# Charge, Shape and a Tryptophan Ridge: An Antibody Fv on a Glutaredoxin-like Domain

The target is a glutaredoxin-like domain (DUF836) from the pseudomallei group.

Target sequence: MSSAARFTLYGRGWCHLCDDMRDALAPVAAEFSAGVDYVDIDADPALVARYDEDVPVLLLDGIEVCRHRFDDARVREALARRAP

Starting Fv, heavy then light chain: VH: EVQLVESGPALVKPTQTLTLTCSFSGFSLSDSRIGLSWIRQPPGKALEWLALIKVRSSEDYITYSSSLKTRLTISKDTSKSQVVLTMTNMDPVDTATYYCARGVEPSKRSGVAFDLWGRGTLVTVSS VL: QPVLTQPPSASGTPGQRVTISCSGSSSNIGVYRVSWYQQVPGTAPKLLIYGNSNRPSGVPDRFSGSKSATSASLAISGLQSEDEADYYCAAQDRSNPFALVFGGGTKLTVL

Computed backbone of the complex, before any changes:
């Protein structure tokens, strides 16, 4: 068994889609005991250059799962691929 | 009806703390697309943004004008549908009309816009 | 405070097209969308343009907005006497710390 699953959610302070994705992710992450790191791209010019208007962007263990809107099916599929 | 109403003292003495209340109706701050800001305008001068609060299911998102942040506190009272601004150590240069404004993001990536404004409340700081 | 720069005044006669500029930087207009506000003297500001170029319901189509690089522009075609007001641009600014900023305002006179 590898370490616990870890999501990264790239977003902005004022971003309703980012807030919606965070709210949708929370119960799924809790169900799988996965960590969630929220990253405000405006704190880092390199992240702004990379993600800019594409936020929110959701990664699981560094690999993008979905962006803009929460995709429950893709997220659960990605989590299932990690399970033994 | 959707509306914002500012309330607070019309006159404040130098060094006192100003407390302003924005009472809102017709919408919910729990809407992830909505936040509230305070914006002021000295007589005959430009608009100046002061503070923003956006309510979240977790920690609220709060930001302040960098030049004034040590003097400002914004908070909410969800039971009263109110947002409160305090500003410490008032000075005559702080004389202004103070507005409460609703910030929205009308569509994806449209950016923040203030689509609803209260009528404003004039605060005079005079010894 | 970093500010969006607007001309302090502008003027035109009824029927003319007038433009009002808003100059910013890579920390604001260069990366964030612009909104515009109309303020008739003695009243609260009113949202005129959001997302660089979108009009909210009730705003006449003779008002238009645009953005290029780090500058934005508000255009008013078919100028009317009722357009006499102060106009403000606004945008987010990511200079440290994060802020919202307004331009200095432009007083439009209809001659």
């Amino acid at each position: 068994m590898s370490s616990a699953a870890r999501f990264t959610l790239y977003g902005r302070g004022w971003c309703h889609l980012c807030d919606d994705m965070r709210d949708a992710l929370a119960p799924v992450a809790a169900e799988f005991s996965a960590g969630v790191d929220y990253v405000d791209i405006d704190a880092d010019p390199a992240l702004v250059a990379r993600y800019d208007e594409d936020v929110p962007v959701l990664l699981l263990d560094g690999i993008e799962v979905c962006r803009h809107r929460f995709d429950d099916a893709r997220v659960r599929e990605a989590l299932a691929r990690r399970a033994p | 009806e959707v509306q914002l109403v500012e309330s607070g003292p019309a006159l404040v003495k130098p060094t006192q703390t100003l407390t302003l209340t924005c009472s809102f109706s017709g919408f919910s701050l729990s809407d992830s697309r909505i936040g509230l800001s305070w914006i002021r305008q000295p007589p005959g001068k430009a608009l100046e943004w002061l503070a923003l609060i956006k309510v979240r299911s977790s920690e609220d998102y709060i930001t302040y004008s960098s030049s004034l942040k040590t003097r400002l506190t914004i908070s909410k009272d969800t039971s009263k549908s109110q947002v409160v601004l305090t500003m410490t150590n008032m000075d005559p240069v702080d004389t202004a009309t103070y507005y409460c404004a609703r910030g929205v993001e009308p569509s994806k990536r449209s950016g923040v816009a203030f689509d609803l404004w209260g009528r404003g409340t004039l605060v005079t700081v005079s010894s | 405070q970093p500010v969006l720069t607007q001309p302090p005044s502008a003027s035109g006669t009824p029927g003319q097209r007038v433009t009002i500029s808003c100059s910013g930087s890579s920390s604001n207009i260069g990366v964030y969308r612009v909104s515009w506000y109309q303020q008739v003297p003695g009243t609260a500001p009113k949202l005129l343009i959001y997302g660089n170029s979108n009009r909210p319901s009730g705003v006449p189509d003779r008002f238009s907005g645009s953005k290029s690089a780090t500058s934005a522009s508000l255009a008013i075609s078919g100028l009317q006497s009722e357009d006499e007001a102060d106009y403000y641009c606004a945008a987010q600014d990511r200079s440290n710390p994060f802020a919202l900023v307004f331009g200095g305002g432009t007083k439009l006179t209809v001659l």

Residues prefixed H: or L: belong to the binder; those without a prefix belong to the target. Numbering runs sequentially along each chain. Every structure and outcome here is computed, not measured: a structure prediction model judged each interface, and real binding is unknown.

The site centers on the loop R12, G13, W14, C15 and the helix that follows, with H16, L17, D19, R22 and D23. W14 offers a broad aromatic surface, while D19, D20 and D23 make the helix side acidic. Nearby lie D42, A43, P45 and V48, and a further acidic patch at D52, E53 and D54. In the starting model the heavy chain covers W14 and the helix, and the light chain reaches D42, V48 and E53.

Each trial altered the running best, which was replaced only when a variant ranked better.

## Trial 1: H:S57→D, H:E105→L, H:R109→L

In CDR-H2, H:S57 hydrogen-bonded to D23. In CDR-H3, H:E105 packed on W14 and H16 and hydrogen-bonded to H16, while H:R109 packed on E53 and formed a salt bridge with D54. The triple variant ranked worse, and the start remained the running best. The model could not place the new side chains reliably. A likely factor is charge: H:D57 would put a negative group near D23, and H:L109 cannot pair with acids.

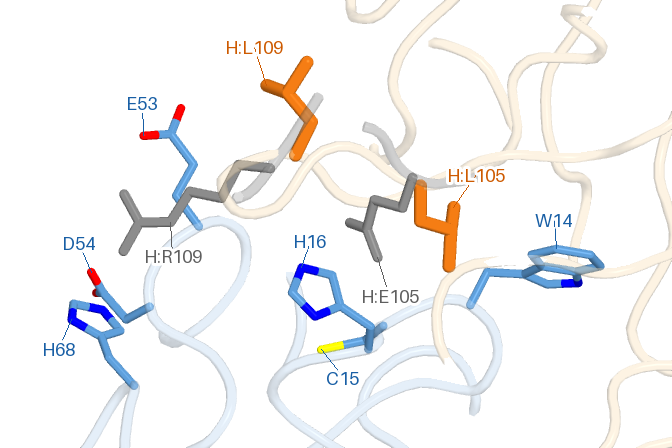
H:E105→L and H:R109→L, with old side chains in gray, new ones in orange and target residues including W14, H16, E53 and D54 in blue. In every panel, a dashed line is a polar contact in that particular model; a bond that most other predictions lack is treated as absent in the text.

## Trial 2: H:R56→E, H:E105→T, L:Y32→A

H:R56, in CDR-H2, formed a salt bridge with D19, though it also sat near the like-charged R22. H:E105 held W14 and H16, and L:Y32 in CDR-L1 hydrogen-bonded to D42. This variant scored below the running best, which stood. Its contacts were too uncertain to read. Reversing the charge at H:56 probably set it against D19, but the three effects cannot be separated.

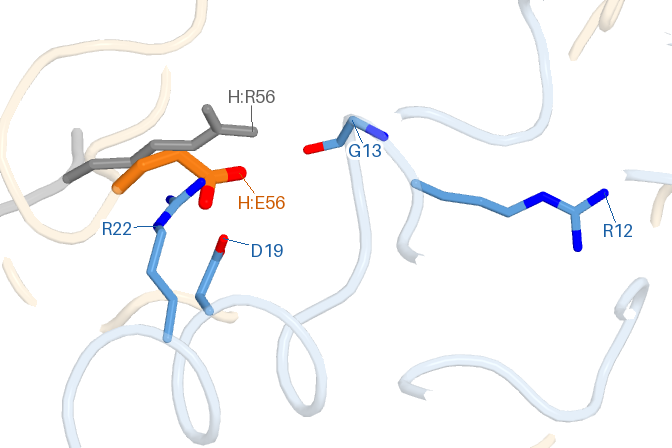
H:R56→E laid onto the earlier design's pose, near R12, G13, D19 and R22.

## Trial 3: H:L52→S, H:K54→I, H:G103→D

H:L52 and H:K54, both in CDR-H2, packed on W14, and H:K54 also formed a salt bridge with D19. H:G103, in CDR-H3, made only slight contact with W14. The combination was predicted to bind worse and was set aside. No dependable new contacts emerged. One plausible cost is at H:103, where any side chain adds bulk beside W14.

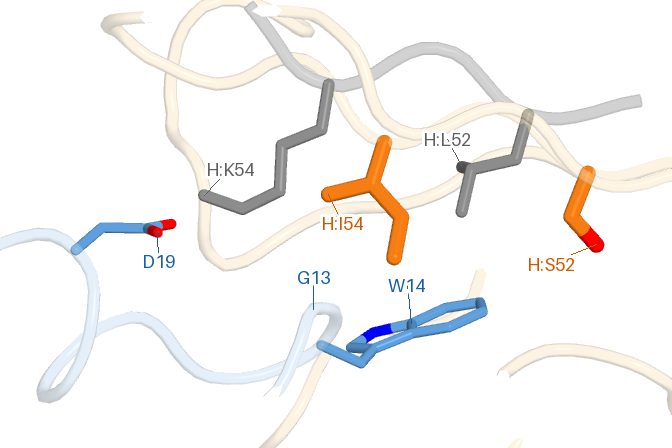
H:L52→S and H:K54→I, near G13, W14 and D19.

## Trial 4: H:G35→M, H:L52→M, H:R56→S

H:G35, in CDR-H1, lay at the edge of W14, H:L52 packed on that ring, and H:R56 paired with D19. Predicted affinity was lower, so the running best was unchanged. The variant's interface was not resolved with confidence. Serine at H:56 has no positive charge to offer D19, which may have contributed; the trial does not show whether either methionine hurt.

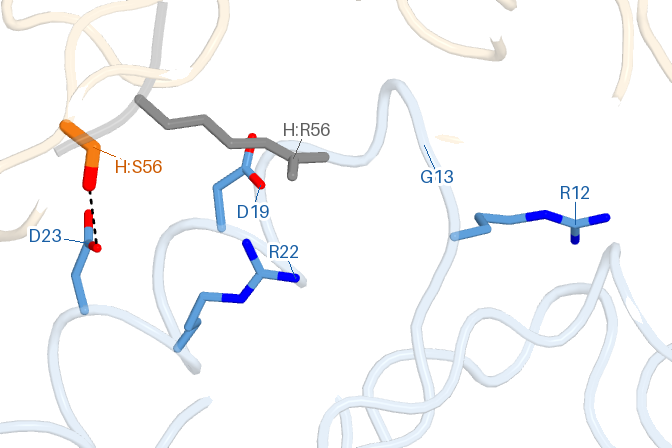
H:R56→S, near R12, G13, D19, R22 and D23.

## Trial 5: H:G103→D, H:E105→N

H:G103 grazed W14; H:E105 packed on W14 and H16 and hydrogen-bonded to H16. The pair ranked worse, leaving the start in place. The replacement contacts could not be trusted. Asparagine is polar but uncharged, so the loss of glutamate's negative charge beside H16 is a reasonable suspect, alongside the added bulk at H:103.

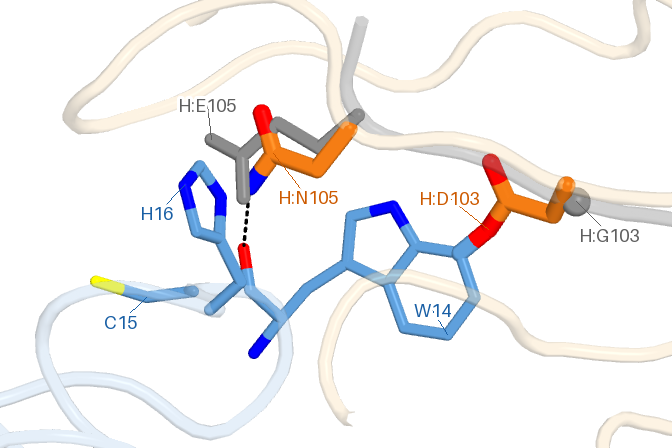
H:G103→D and H:E105→N, near W14, C15 and H16.

## Trial 6: H:S107→L, H:V112→P

Both positions are in CDR-H3. H:S107 lightly touched H16, and H:V112 packed on W14. This variant ranked better and became the running best. H:P112 still packed on W14, whereas H:L107 had no steady target contact. Elsewhere, H:S58 gained a hydrogen bond to D23, H:E105 gained packing on C15, and the backbone of L:F98 hydrogen-bonded to W14. H:K54 lost its salt bridge with D19, H:Y61 its packing on G13, and H:K108 its packing on L17. This exchange does not clearly explain the gain or say which substitution produced it.

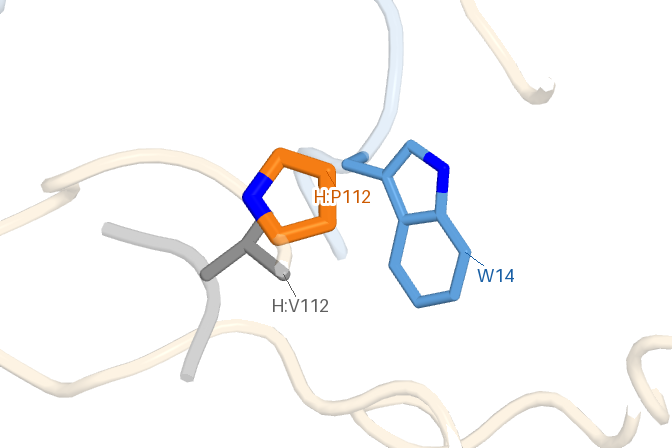
H:V112→P, near W14.

## Trial 7: H:R56→N, H:S58→K, H:E105→F

In the new running best, H:R56 formed a salt bridge with D23, H:S58 hydrogen-bonded to D23, and H:E105 packed on W14, C15 and H16 while hydrogen-bonding to H16. The variant scored far below it and was not kept. None of the three new side chains had a reliable placement. Phenylalanine could suit W14, but it gives up the charge and hydrogen bonding that glutamate offered H16, a probable loss.

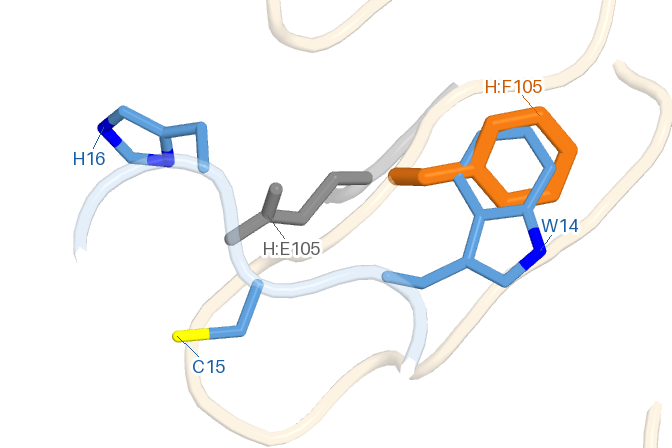
H:E105→F laid onto the earlier design's pose, near W14, C15 and H16.

## Trial 8: L:R94→A, L:F98→Y

These CDR-L3 residues lay over the loop and its neighbor: L:R94 packed on A43, and L:F98 packed on G13 and W14, with a backbone hydrogen bond to W14. The variant ranked about level, so the running best was retained. L:A94 had no steady contact. L:Y98 kept its packing, though the backbone hydrogen bond was no longer seen. Tyrosine preserves the aromatic ring, which may be why so little changed.

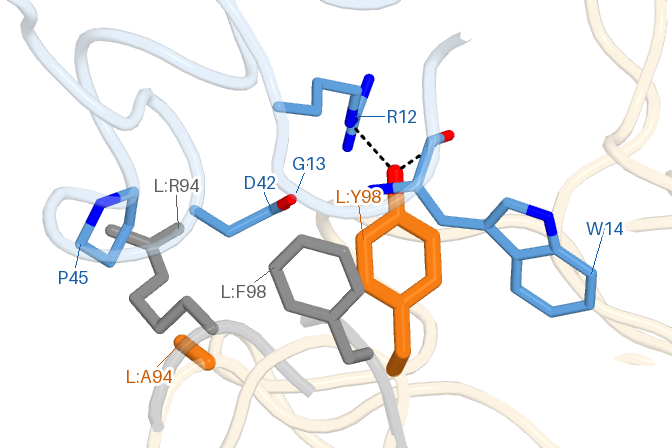
L:R94→A and L:F98→Y, with the old binder laid onto the new pose, near G13, W14, D42 and P45.

## Trial 9: H:G103→R, H:R109→M

H:G103 still made only marginal contact with W14. H:R109 packed on E53, with the like-charged R12 close by. The pair was predicted to bind far worse and was dropped. Its contacts were not confidently defined. Methionine removes the repulsion from R12 but also the positive charge facing E53, and the latter loss may matter more.

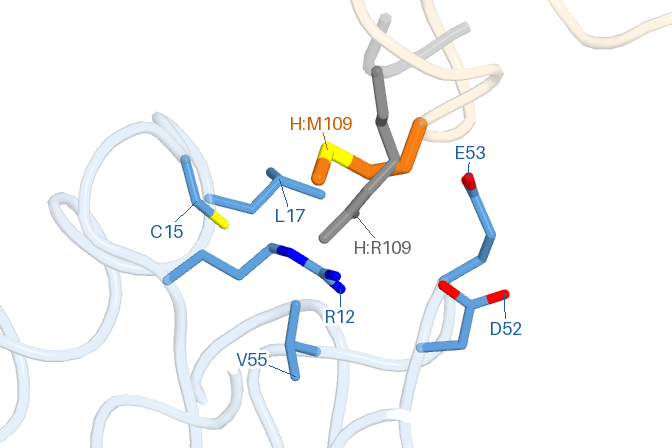
H:R109→M, near R12, L17, E53 and V55.

## Trial 10: H:S58→D, H:E105→K, H:R109→I

H:S58 hydrogen-bonded to D23, H:E105 engaged W14, C15 and H16, and H:R109 packed on E53. Together the substitutions were expected to hurt badly, and the running best held. The model gave no trustworthy arrangement for them. Charge offers a simple inference: H:D58 would face D23 with like charge, while the other two changes discard the original charges.

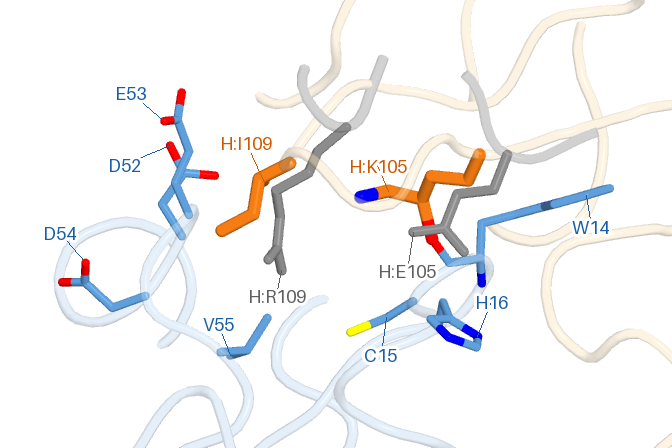
H:E105→K and H:R109→I, near W14, H16, E53 and D54.

## Trial 11: H:G103→Y, L:R33→N

H:G103 skimmed W14, and L:R33, in CDR-L1, formed a salt bridge with E53. Predicted affinity was far lower, so neither substitution was carried forward. The altered contacts remained unclear. Asparagine cannot replace arginine's salt bridge, and tyrosine brings a large ring to a tight spot; either could account for the drop.

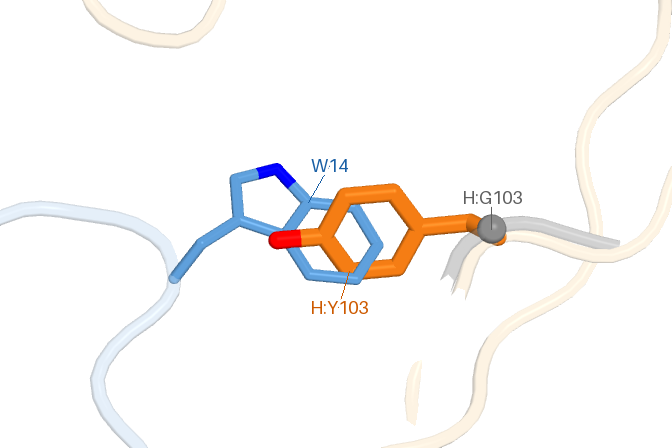
H:G103→Y laid onto the earlier design's pose, near W14.

## Trial 12: H:R33→H, H:R109→I

H:R33, in CDR-H1, packed on H16, and H:R109 packed on E53. The double variant ranked worse and was discarded. Neither new residue could be placed with assurance. Isoleucine's lack of charge near E53 is the simpler explanation; the effect of histidine at H:33 is not isolated.

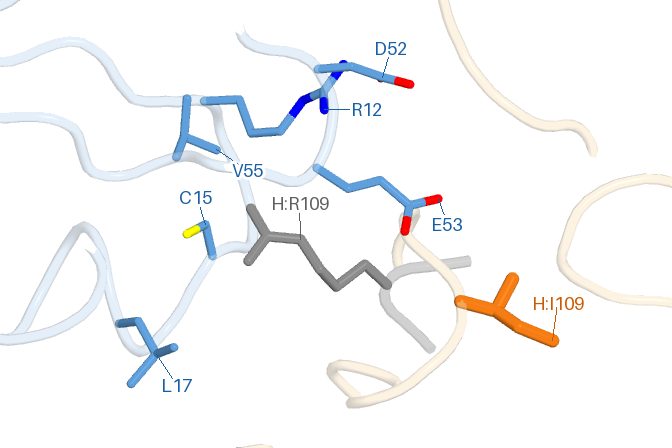
H:R109→I laid onto the earlier design's pose, near R12, L17, E53 and V55.

## Trial 13: H:L52→V, H:E105→H

H:L52 packed on W14, and H:E105 packed on W14, C15 and H16 while hydrogen-bonding to H16. The variant scored far below the running best, which stayed. Its interface could not be read with confidence. Histidine lacks glutamate's negative charge, a likely handicap beside H16, while valine offers W14 a smaller apolar surface.

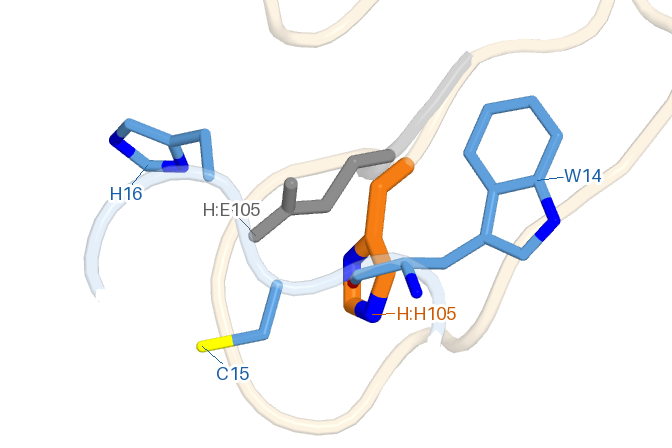
H:E105→H laid onto the earlier design's pose, near W14, C15 and H16.

## Trial 14: H:S32→D, L:R94→N

H:S32, in CDR-H1, only brushed H16 and D20, while L:R94 packed on A43. This pair was predicted to bind worse, and the running best persisted. The new contacts were indistinct. Aspartate at H:32 probably met repulsion from D20, though the part played by L:N94 is unknown.

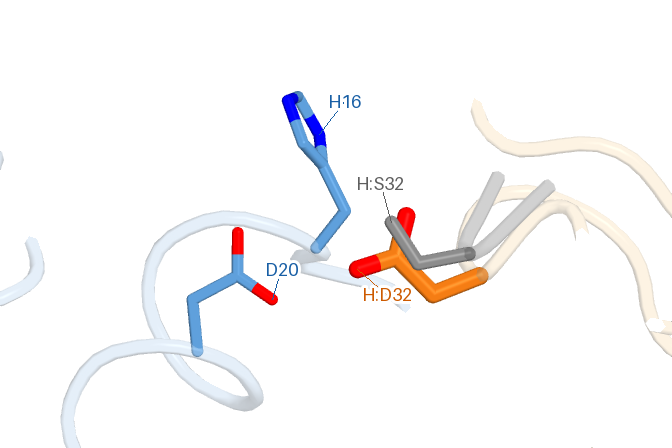
H:S32→D, near H16 and D20.

## Trial 15: H:P106→A, H:K108→H, L:Y32→F

H:P106 and H:K108 had no steady target contact, and L:Y32 packed on D42. The triple variant ranked far better and became the running best. H:H108 now packed on E53, L:F32 still packed on D42, and H:A106 remained without steady contact. H:R109 gained packing on C15 and L17 and a hydrogen bond to the E53 backbone, but lost its packing on E53; H:S58 lost its bond to D23. The resettled arginine may explain part of the gain, but no single substitution can claim it.

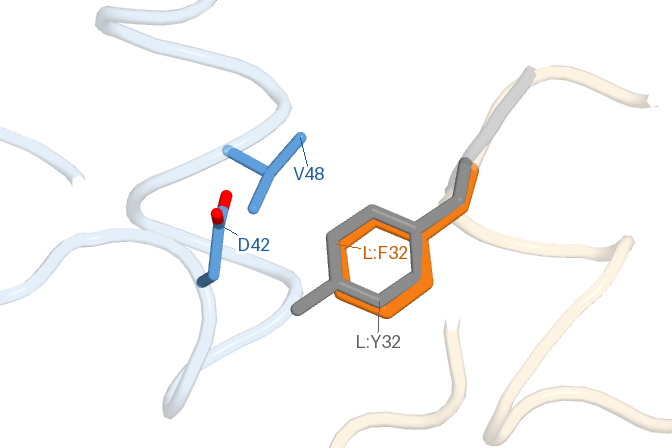
L:Y32→F, with the old binder laid onto the new pose, near D42 and V48.

## Trial 16: H:I34→S, H:E105→Q

H:I34, in CDR-H1, touched W14 slightly. H:E105 packed on W14, C15 and H16, and hydrogen-bonded to H16 and to the backbones of C15 and H16. The variant ranked far worse and was rejected. This time the contacts were legible: H:Q105 kept W14 and C15 but lost H16, and H:S34 still touched W14. H:R109 lost its packing on C15 and L17, and H:H108 its packing on E53, while H:S58 regained its bond to D23. Glutamine is close to glutamate in size, so the missing charge is a strong suspect.

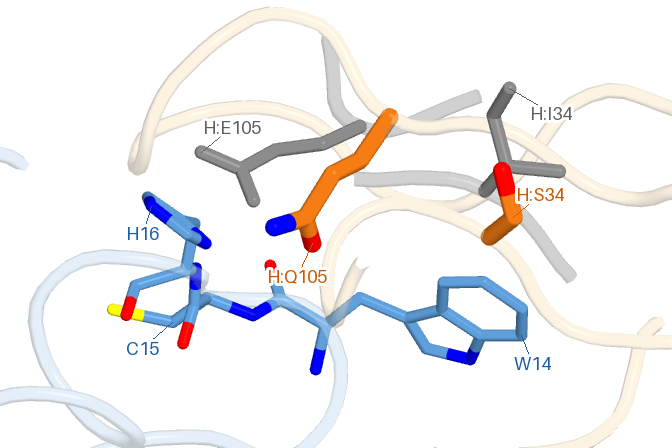
H:I34→S and H:E105→Q, near W14, C15 and H16.

## Trial 17: L:R94→L, L:F98→M

L:R94 packed on P45; L:F98 packed on G13 and made a backbone hydrogen bond to W14. The pair ranked better and became the running best. L:L94 kept P45, and L:M98 kept G13 and the backbone bond while also packing on W14. Apolar side chains suit these surfaces, a plausible reason for the gain, though the two contributions are not separated.

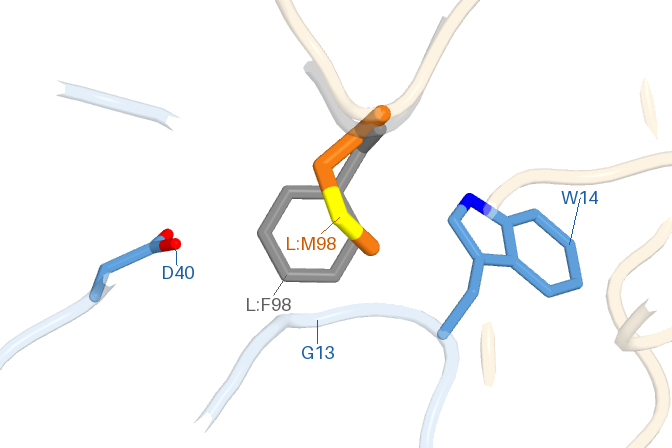
L:F98→M, near G13, W14 and D40.

## The final design

The Trial 17 variant is the best overall, ranking far better than the start. It carries H:P106→A, H:S107→L, H:K108→H, H:V112→P, L:Y32→F, L:R94→L and L:F98→M.

Final Fv, heavy then light chain: VH: EVQLVESGPALVKPTQTLTLTCSFSGFSLSDSRIGLSWIRQPPGKALEWLALIKVRSSEDYITYSSSLKTRLTISKDTSKSQVVLTMTNMDPVDTATYYCARGVEALHRSGPAFDLWGRGTLVTVSS VL: QPVLTQPPSASGTPGQRVTISCSGSSSNIGVFRVSWYQQVPGTAPKLLIYGNSNRPSGVPDRFSGSKSATSASLAISGLQSEDEADYYCAAQDLSNPMALVFGGGTKLTVL

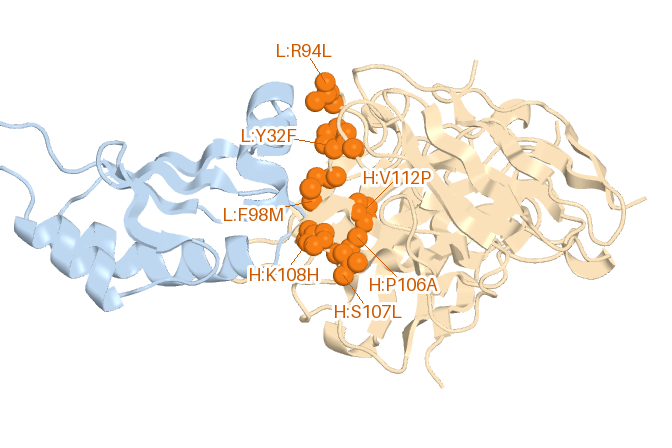
The whole final complex, with the target in pale blue, the binder in pale orange and the side chains that differ from the start as orange spheres.

## What this target wants from a binder

The predictions favor an apolar cover for W14, anchored by charged residues around it. H:L52, H:P112 and L:M98 pack on that ring in the final model. Serine, methionine and valine at H:52 all appeared in losing combinations, so leucine is the safer choice, though its own contribution was never isolated.

Glutamate at H:105 is the most consistent feature. It meets W14, C15 and H16, and all seven replacements came in variants that ranked worse. Even glutamine lost H16. Keep a negative charge here, remembering that every test included another substitution.

Positive charge is favored at H:109, where arginine reaches C15, L17 and the backbones of E53 and V55; leucine, methionine and isoleucine all accompanied losses. Arginine also looks worth keeping at H:56, near G13 and the acidic helix, and at L:33, which pairs with D52 and E53.

Near D20 and D23, avoid adding acids: aspartate at H:32, H:57 or H:58 featured only in losing sets. Small H:S57 can hydrogen-bond to D23. Keep glycine at H:103, since aspartate, arginine and tyrosine there all coincided with poorer rankings.

On the light chain, an aromatic ring at L:32 suits D42's surroundings, and phenylalanine serves without a hydroxyl. Apolar leucine at L:94 fits P45, and methionine at L:98 fits G13 and W14. These last preferences rest on combined substitutions, so they are sound starting points for single-change tests rather than settled rules.